# Mutating an antibody Fv against a YtpR family tRNA-binding protein

The target, a YtpR family tRNA-binding protein from an unclassified Spiroplasma, possibly just one domain: MGCSLLFGVQSFPFNINQQPQFIVGKILERKKHPNSDKLNICQVDIGLSTEQIICGADNCDIGQLVVVARVGAIMPSCLKIVPSELRGIISNGMLCSERELGLPITIIGKKIMLLSKQQYHLGNSFWKEYYNGQN

The starting antibody Fv: VH: EVKLEESGGGLVQPGGSMKLSCVASGFSVSDYWMNWVRQSPEKGLEWVAEISAKDDSGGTHYAESVKGRFTISRDDSKSSVYLQMNNLRPEDTGIYYCTRLKFLRFDYWGQGTLVTVSA VL: DIVLTQSPASLAVSLGQRATISCRASESLSIFGVDLLNWFQQKPGQPPKLLIYSADDLASGVPARFSGSGSGTDFSLNIHPMEEDDIAMYFCQQVKSKLITFGGGTKLEIK

Co-folded model of the target and the binder:
């Protein structure tokens, strides 16, 4: 029951000619934020571009497939994703957890959702591939 | 063991100048954002100035109440941080602490040096 | 500027009991899933000493009877059990903004 007014008027994912709000990405690089030992600066490949995204999760490891909420995405909580900054380091998106996506929680703690390479493909719509896997 | 030791405080007349020193040991000052924080009965704890770690290229920053009058600087070879205070006002009176910042926390503070600005 | 409001201004607690000090921020201190609120202890004639960072993480060498909680705009420091060594002023501090600010302080005494 997230932000249904913005998502649910048509109840369908994106037009095939638009970039999806929630895209499958791959973490290419990770380094510590210079101003916080709890935060990582990730370079995330989303297919047509690479985005810098700050992540506070314990499991944002290089090579993992992840769910990227792009700038402009509306989260199920109705939060709009905008460019954000901490001490001069910019984040252009969000690496999503199961909780933030409104999905059943399978792992407790500060964990982002990690995606199987057999079901999910870099640069594709996360929601489209998620629902395909449900049958 | 980490130590920070301030010196240079004392009595000064309004409009006067004073330079505070902070000598660090047990760590490299170049690895930390070095800061001055002051404390008075009227205003409590107030952040005053910071100078970036060497590799961060972040420069210096000042509280609005001291901008243009105070200058923070660092001499890494002497493990020292300085605060040059010009055009001092009675409201600058307080205990001045040197402290280090890394990972957005101030984990070690010096003992402080008292600055009194009075006619 | 982010304003931090501490309450109460003064608190007296019996030995062995729980002391709770509140800090409220004028805007959220959460960013990227972390809360950038620290707690300090200051005894007479001494500099502040870091107790808690990131809202609930215990600084090195701080006894486990200290704990922090809260998120967003509302935070608490808890001391249990209260000991004589804990008589001090306590300050919250936010480090989310470059313009770092402190709470007004809470004086903790033995009842």
């Amino acid at each position: 029951m997230g932000c249904s007014l913005l998502f649910g008027v048509q109840s369908f994912p994106f037009n095939i000619n638009q970039q999806p709000q929630f895209i499958v990405g791959k973490i290419l690089e990770r380094k510590k934020h210079p101003n916080s030992d709890k935060l990582n600066i990730c370079q995330v490949d989303i297919g047509l571009s690479t985005e810098q995204i700050i992540c506070g999760a314990d499991n944002c490891d290089i090579g993992q497939l992840v769910v990227v909420a792009r700038v402009g995405a509306i989260m199920p909580s109705c939060l709009k994703i905008v460019p954000s900054e901490l001490r001069g380091i910019i984040s252009n998106g969000m690496l999503c957890s199961e909780r933030e996506l409104g999905l059943p929680i399978t792992i407790i703690g500060k964990k982002i959702m990690l995606l199987s390479k057999q079901q999910y493909h870099l640069g594709n719509s996360f929601w489209k591939e998620y629902y395909n896997g449900q049958n | 063991e980490v130590k920070l030791e301030e010196s240079g405080g004392g009595l000064v007349q309004p409009g006067g100048s004073m330079k505070l020193s902070c000598v660090a040991s047990g760590f490299s000052v170049s690895d930390y954002w070095m800061n001055w924080v002051r404390q008075s009965p009227e205003k409590g704890l107030e952040w005053v100035a910071e100078i970036s770690a060497k590799d961060d290229s972040g420069g210096t920053h000042y509280a609005e109440s001291v901008k243009g009058r105070f200058t923070i600087s660092r001499d890494d070879s002497k493990s020292s941080v300085y605060l040059q205070m010009n055009n001092l006002r009675p409201e600058d009176t307080g205990i001045y602490y040197c402290t280090r910042l890394k990972f957005l926390r101030f984990d070690y503070w010096g003992q402080g040096t008292l600055v009194t600005v009075s006619a | 500027d982010i304003v931090l409001t501490q309450s109460p201004a003064s608190l007296a607690v019996s030995l062995g009991q729980r002391a709770t000090i509140s800090c409220r921020a004028s805007e959220s201190l959460s960013i990227f899933g972390v809360d950038l609120l620290n707690w300090f202890q200051q005894k007479p004639g001494q500099p502040p000493k870091l107790l808690i960072y990131s809202a609930d993480d215990l600084a090195s060498g701080v006894p486990a009877r200290f704990s922090g909680s809260g998120s967003g705009t509302d935070f608490s420091l808890n001391i249990h059990p209260m000991e004589e060594d804990d008589i001090a002023m306590y300050f919250c501090q936010q480090v989310k903004s470059k313009l770092i600010t402190f709470g007004g302080g809470t004086k903790l005494e033995i009842k």

Binder residues are marked HC (heavy chain) or LC (light chain) and numbered sequentially along each chain; unmarked residues are the target's. All structures and binding effects here come from computation rather than experiment.

The site combines a loop running from His33 to Leu39, strand residues including Ile54 and Ser84 to Leu86, and the neighbouring Arg87. HC Phe103, Leu104 and Arg105 in CDR-H3 meet the loop, with HC Leu104 also reaching Leu86 and Arg87. CDR-L1 lies against Leu39 and the strands, CDR-L2 meets Lys38, and the CDR-L3 backbone hydrogen-bonds to Arg87.

Each trial is compared with the parent, the best design so far.

## Trial 1: HC Phe103His and LC Ile31Trp

With HC Phe103His and LC Ile31Trp, the Fv is predicted to bind more weakly. HC His103 keeps the phenylalanine's contact with Ser36 and gains a backbone hydrogen bond with Asn35, but leaves Asp37. LC Trp31 extends beyond the isoleucine's partner, Leu86, to Leu39 and Ile54, and hydrogen-bonds to Ser84.

Meanwhile LC Phe32 loses Leu39, and HC Leu104 stops packing against Asn35 and Arg87. The tryptophan may displace useful neighbours, though either mutation could be responsible. The starting design remains the parent.

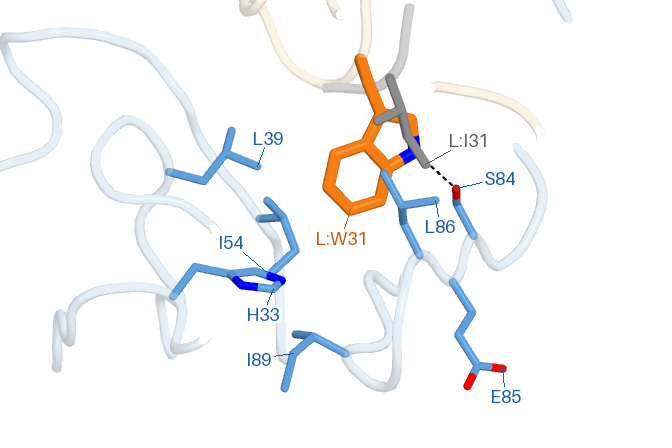
LC Ile31Trp near Leu39, Ile54, Ser84 and Leu86, with the old side chain gray, the new one orange and target residues blue. Here and below, any dashes link polar atoms that lie close in one sampled model; the description keeps to bonds found in a majority of the models.

## Trial 2: HC Phe103Trp and HC Leu104Tyr

Together, HC Phe103Trp and HC Leu104Tyr give an Fv predicted to bind far more weakly. In the parent, these CDR-H3 residues cover Asn35 to Asp37, Leu86 and Arg87. Neither replacement can be placed reliably, so the new contacts are uncertain. Two larger side chains may overcrowd the space, and both are dropped.

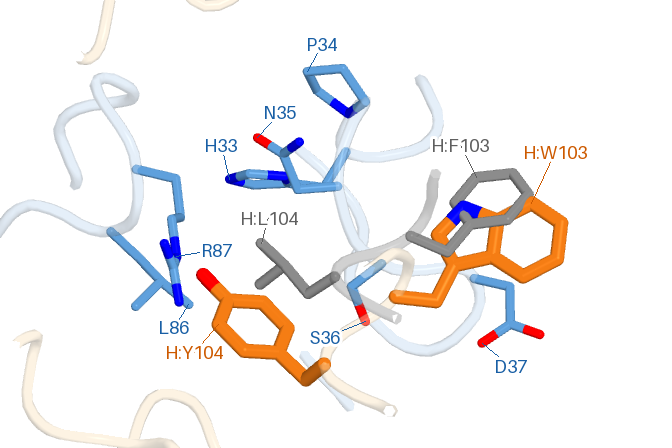
HC Phe103Trp and HC Leu104Tyr with His33 to Asp37, Leu86 and Arg87.

## Trial 3: HC Arg105Lys

HC Arg105Lys is predicted to make the Fv bind much more weakly. The arginine forms a salt bridge with Asp37, whereas lysine makes no lasting target contact. Charge alone appears insufficient: arginine reaches farther, and its flat guanidinium group can engage both carboxylate oxygens. The arginine stays.

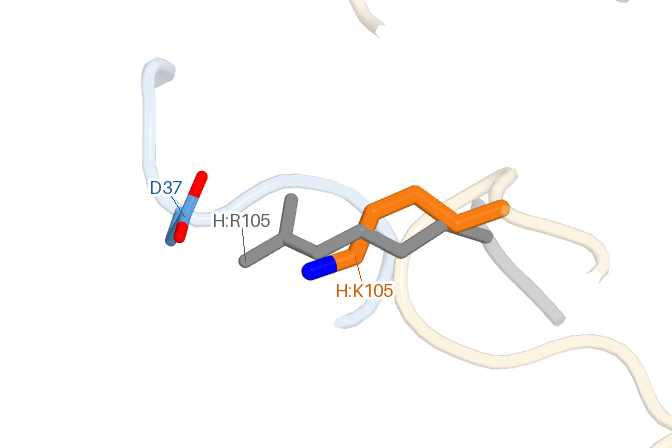
HC Arg105Lys beside Asp37.

## Trial 4: HC Trp33Tyr

Predicted binding is essentially unchanged by HC Trp33Tyr. Both rings only graze Asn35 from CDR-H1, which probably explains why they are interchangeable. A backbone hydrogen bond from LC Lys96 to Arg87 appears without evident benefit, and the parent is kept.

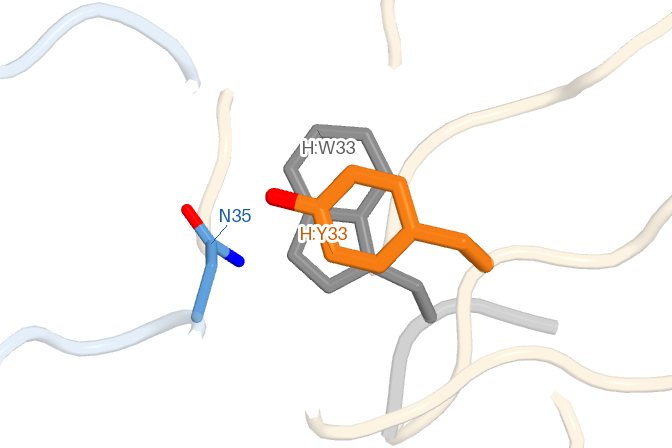
HC Trp33Tyr near Asn35.

## Trial 5: HC Ala53Lys

The HC Ala53Lys variant is predicted to bind more tightly. Neither residue at this CDR-H2 position holds a consistent contact with the target. Elsewhere, HC Phe103 now packs against Asn35, and the LC Lys96 backbone bonds to Arg87. That bond also appeared in trial 4, so the contacts do not readily explain the gain, which may be indirect. This variant becomes the parent.

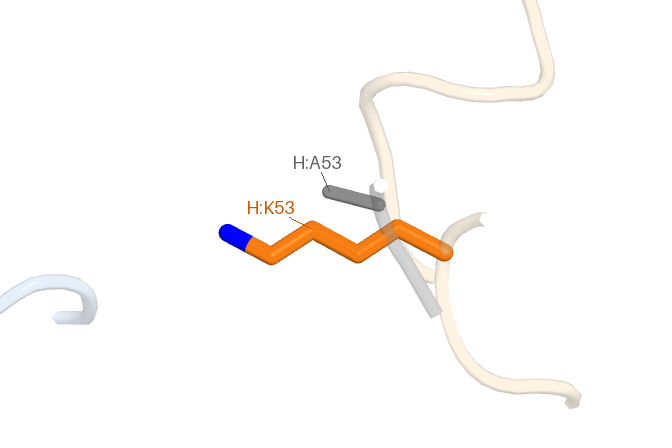
HC Ala53Lys, with no target residue close enough to draw.

## Trial 6: LC Leu36Tyr and LC Tyr53Phe

Combining LC Leu36Tyr with LC Tyr53Phe yields a design predicted to bind far more weakly. LC Tyr36 keeps the leucine's packing against Leu86 and adds a hydrogen bond to Ser36. In the framework, LC Phe53 loses the tyrosine's faint contact with Asp37.

Other contacts slip: LC Phe32 leaves Glu85, LC Val34 leaves Leu39, and LC Val95 loses its bond to Arg87. The bulkier LC Tyr36 could be shifting the light chain, but its effect is not isolated. Neither mutation is kept.

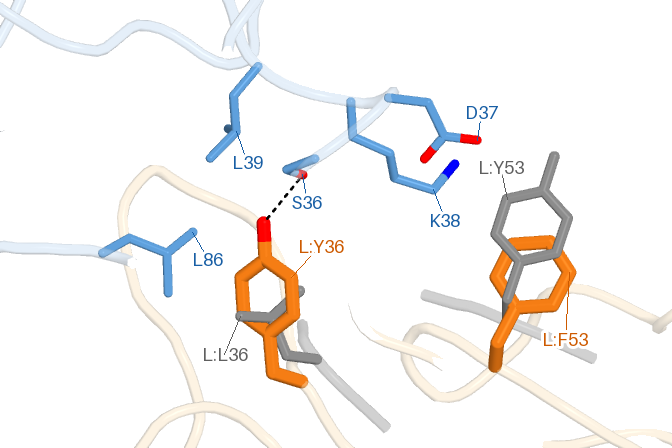
LC Leu36Tyr and LC Tyr53Phe with Ser36 to Leu39 and Leu86.

## Trial 7: LC Val34Ile and LC Ser97Gly

LC Val34Ile plus LC Ser97Gly leaves predicted binding about level. Isoleucine packs against Lys38 and Leu39 as valine does, while LC Gly97 gives up the backbone hydrogen bond to Arg87. HC Leu104 also loses Asn35, but HC Trp33 and HC Glu50 engage Arg87, and HC Lys53 bonds to the Pro34 backbone. These exchanges may cancel out. The parent stands.

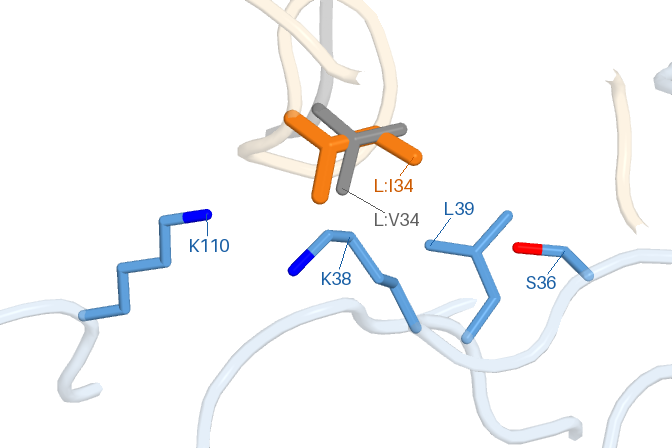
LC Val34Ile with Ser36, Lys38, Leu39 and Lys110.

## Trial 8: LC Phe32Lys and LC Tyr53Arg

An Fv carrying LC Phe32Lys and LC Tyr53Arg is predicted to bind much more weakly. The phenylalanine nestles among Leu39, Ile54, Ser84 to Leu86 and Ser91, with a backbone hydrogen bond to Gly56. Lysine keeps only Ile54 of these, adding Cys55 and a bond to the Gly93 backbone. A flexible, charged chain probably fills this partly hydrophobic patch poorly.

LC Arg53 gains a salt bridge with Asp37 but sits near the like-charged Lys38, and CDR-L3 loses its backbone bonds to Arg87. Either mutation could contribute, and both are discarded.

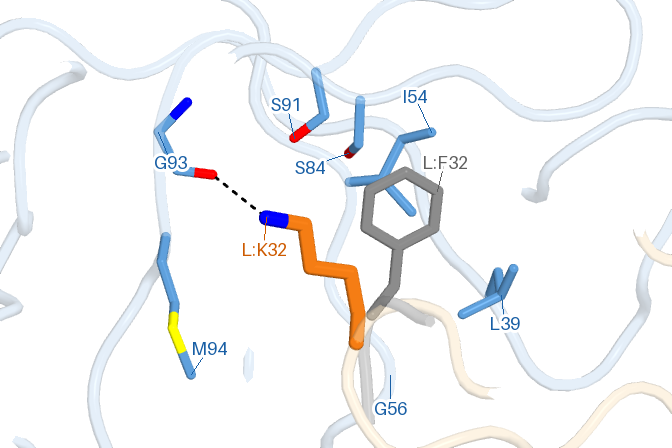
LC Phe32Lys among Leu39, Ile54, Gly56, Ser84, Ser91 and Gly93.

## Trial 9: LC Leu29Val and LC Lys98Arg

With LC Leu29Val and LC Lys98Arg, the design is predicted to bind more tightly. LC position 29 has no stable target contact before or after. LC Arg98 packs against Arg87 as the lysine does, now with the positive charges close together. Guanidinium groups can stack despite their repulsion, and valine might adjust CDR-L1, but the contacts establish neither explanation. Both mutations join the parent.

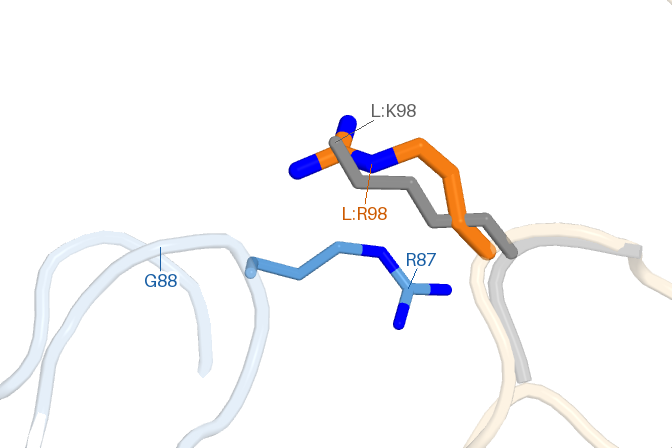
LC Lys98Arg next to Arg87 and Gly88.

## Trial 10: HC Leu104Val

Shortening a side chain with HC Leu104Val gives an Fv predicted to bind more weakly. Leucine spans Asn35, Leu86 and Arg87 and makes a backbone bond with Asn35; valine retains only Leu86. Nearby heavy-chain residues pick up Asn35 and Arg87, but the HC Arg105 salt bridge with Asp37 is lost. Leucine's reach seems to help position CDR-H3, and it is retained.

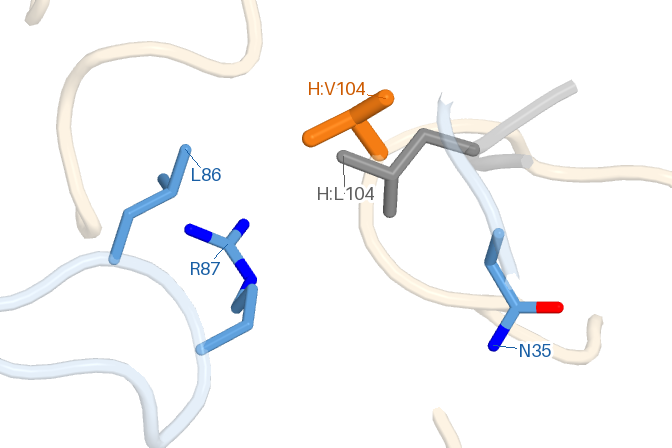
HC Leu104Val with Asn35, Leu86 and Arg87.

## Trial 11: HC Phe103Tyr

HC Phe103Tyr makes little difference to predicted binding. Tyrosine preserves the ring's packing along Asn35 to Asp37 and extends it to Pro34. Its hydroxyl gains no hydrogen bond to the target, which may be why it offers no advantage. The parent keeps phenylalanine.

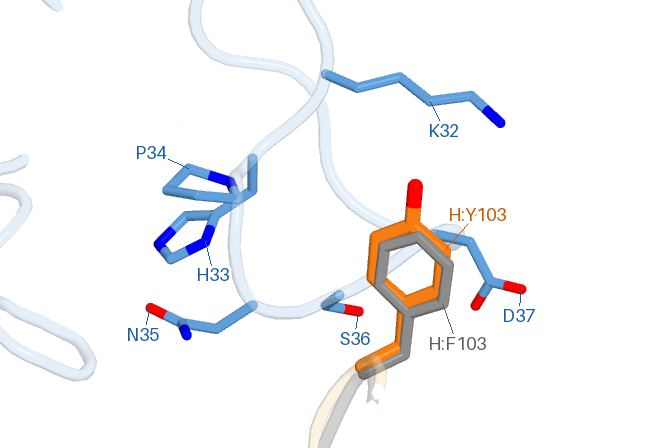
HC Phe103Tyr alongside Lys32 to Asp37.

## Trial 12: LC Val95Trp

After LC Val95Trp, the Fv is predicted to bind far more weakly. The valine backbone hydrogen-bonds to Arg87, whereas tryptophan hardly reaches it. The backbone bonds from LC Lys96 and LC Ser97 vanish too, and LC Ile31 leaves Leu86. The large ring probably distorts CDR-L3: a side chain can matter even where the backbone makes the contact. Valine stays.

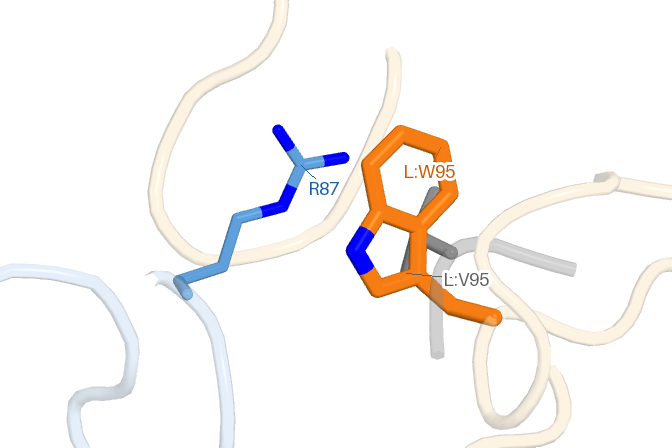
LC Val95Trp near Arg87.

## Trial 13: HC Leu104Glu

The HC Leu104Glu design is predicted to bind much more weakly. Glutamate abandons the leucine's contacts with Asn35, Leu86 and Arg87 and hydrogen-bonds to Ser36, close to the negative Asp37. LC Val95 and LC Lys96 also lose Arg87. Lost hydrophobic packing and charge repulsion likely outweigh new polar contacts from HC Glu50 and HC Lys53. The parent is unchanged.

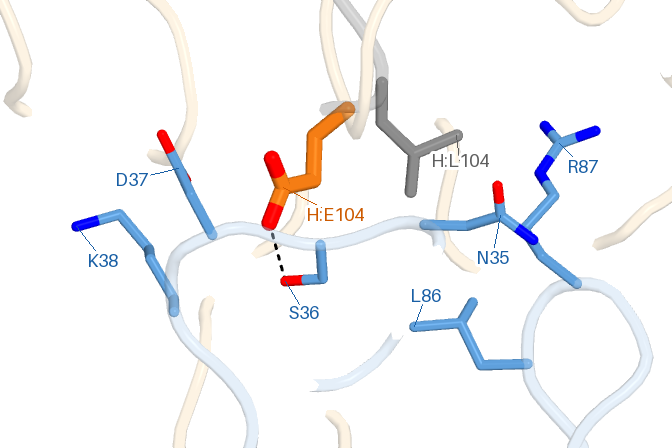
HC Leu104Glu with Asn35 to Lys38, Leu86 and Arg87.

## Trial 14: LC Val34Ile and LC Ser97Phe

Pairing LC Val34Ile with LC Ser97Phe leaves predicted binding much as it was. Isoleucine again matches valine against Lys38 and Leu39. LC Phe97 loses the serine's backbone bond to Arg87, and the bonds from LC Lys96 to Arg87 and HC Leu104 to Asn35 also go. A salt bridge from HC Glu50 to Arg87 may compensate. Neither mutation is adopted.

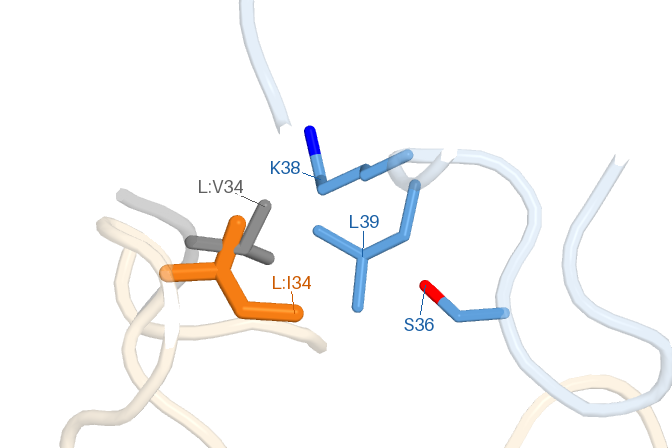
LC Val34Ile with Ser36, Lys38 and Leu39.

## What this target wants from a binder

The best design comes from trial 9 and carries HC Ala53Lys, LC Leu29Val and LC Lys98Arg. It is predicted to bind far more tightly than the starting Fv, with a confidently modelled interface.

Its sequence: VH: EVKLEESGGGLVQPGGSMKLSCVASGFSVSDYWMNWVRQSPEKGLEWVAEISKKDDSGGTHYAESVKGRFTISRDDSKSSVYLQMNNLRPEDTGIYYCTRLKFLRFDYWGQGTLVTVSA VL: DIVLTQSPASLAVSLGQRATISCRASESVSIFGVDLLNWFQQKPGQPPKLLIYSADDLASGVPARFSGSGSGTDFSLNIHPMEEDDIAMYFCQQVKSRLITFGGGTKLEIK

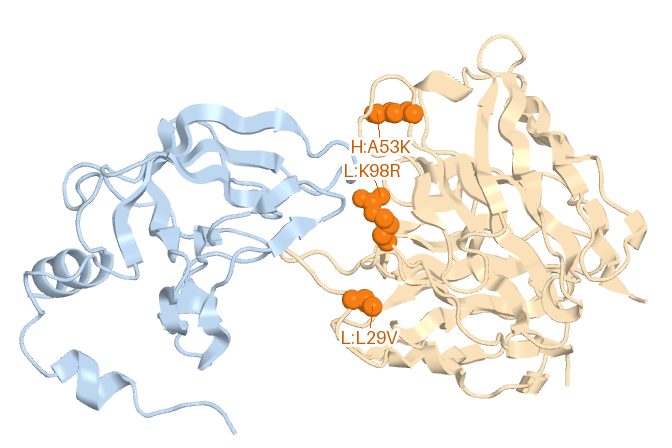
The final complex, with the target pale blue, the binder pale orange and the mutated side chains as orange spheres.

The predictions favor preserving the core contacts and making changes at the edges, although why those changes help is unclear. In CDR-H3, they favor phenylalanine or tyrosine at HC 103 along the Asn35 loop, leucine at HC 104 against Leu86 and Arg87, and arginine at HC 105 for Asp37.

In the light chain, the favored design has LC Phe32 on the Leu39 and Ile54 patch, flanked by aliphatic residues at LC 31, 34 and 36, though these were varied only in pairs. LC Asp57, never varied, pairs with Lys38. A compact valine at LC 95 appears to keep the CDR-L3 backbone on Arg87, while LC 97 seems tolerant.

The predictions argue against lysine at HC 105, a shorter or acidic residue at HC 104, tryptophan at LC 95 and, less certainly, charge at LC 32. They also caution against trusting a new contact on its own: the salt bridge from HC Glu50 to Arg87 recurs, but never in an improved design.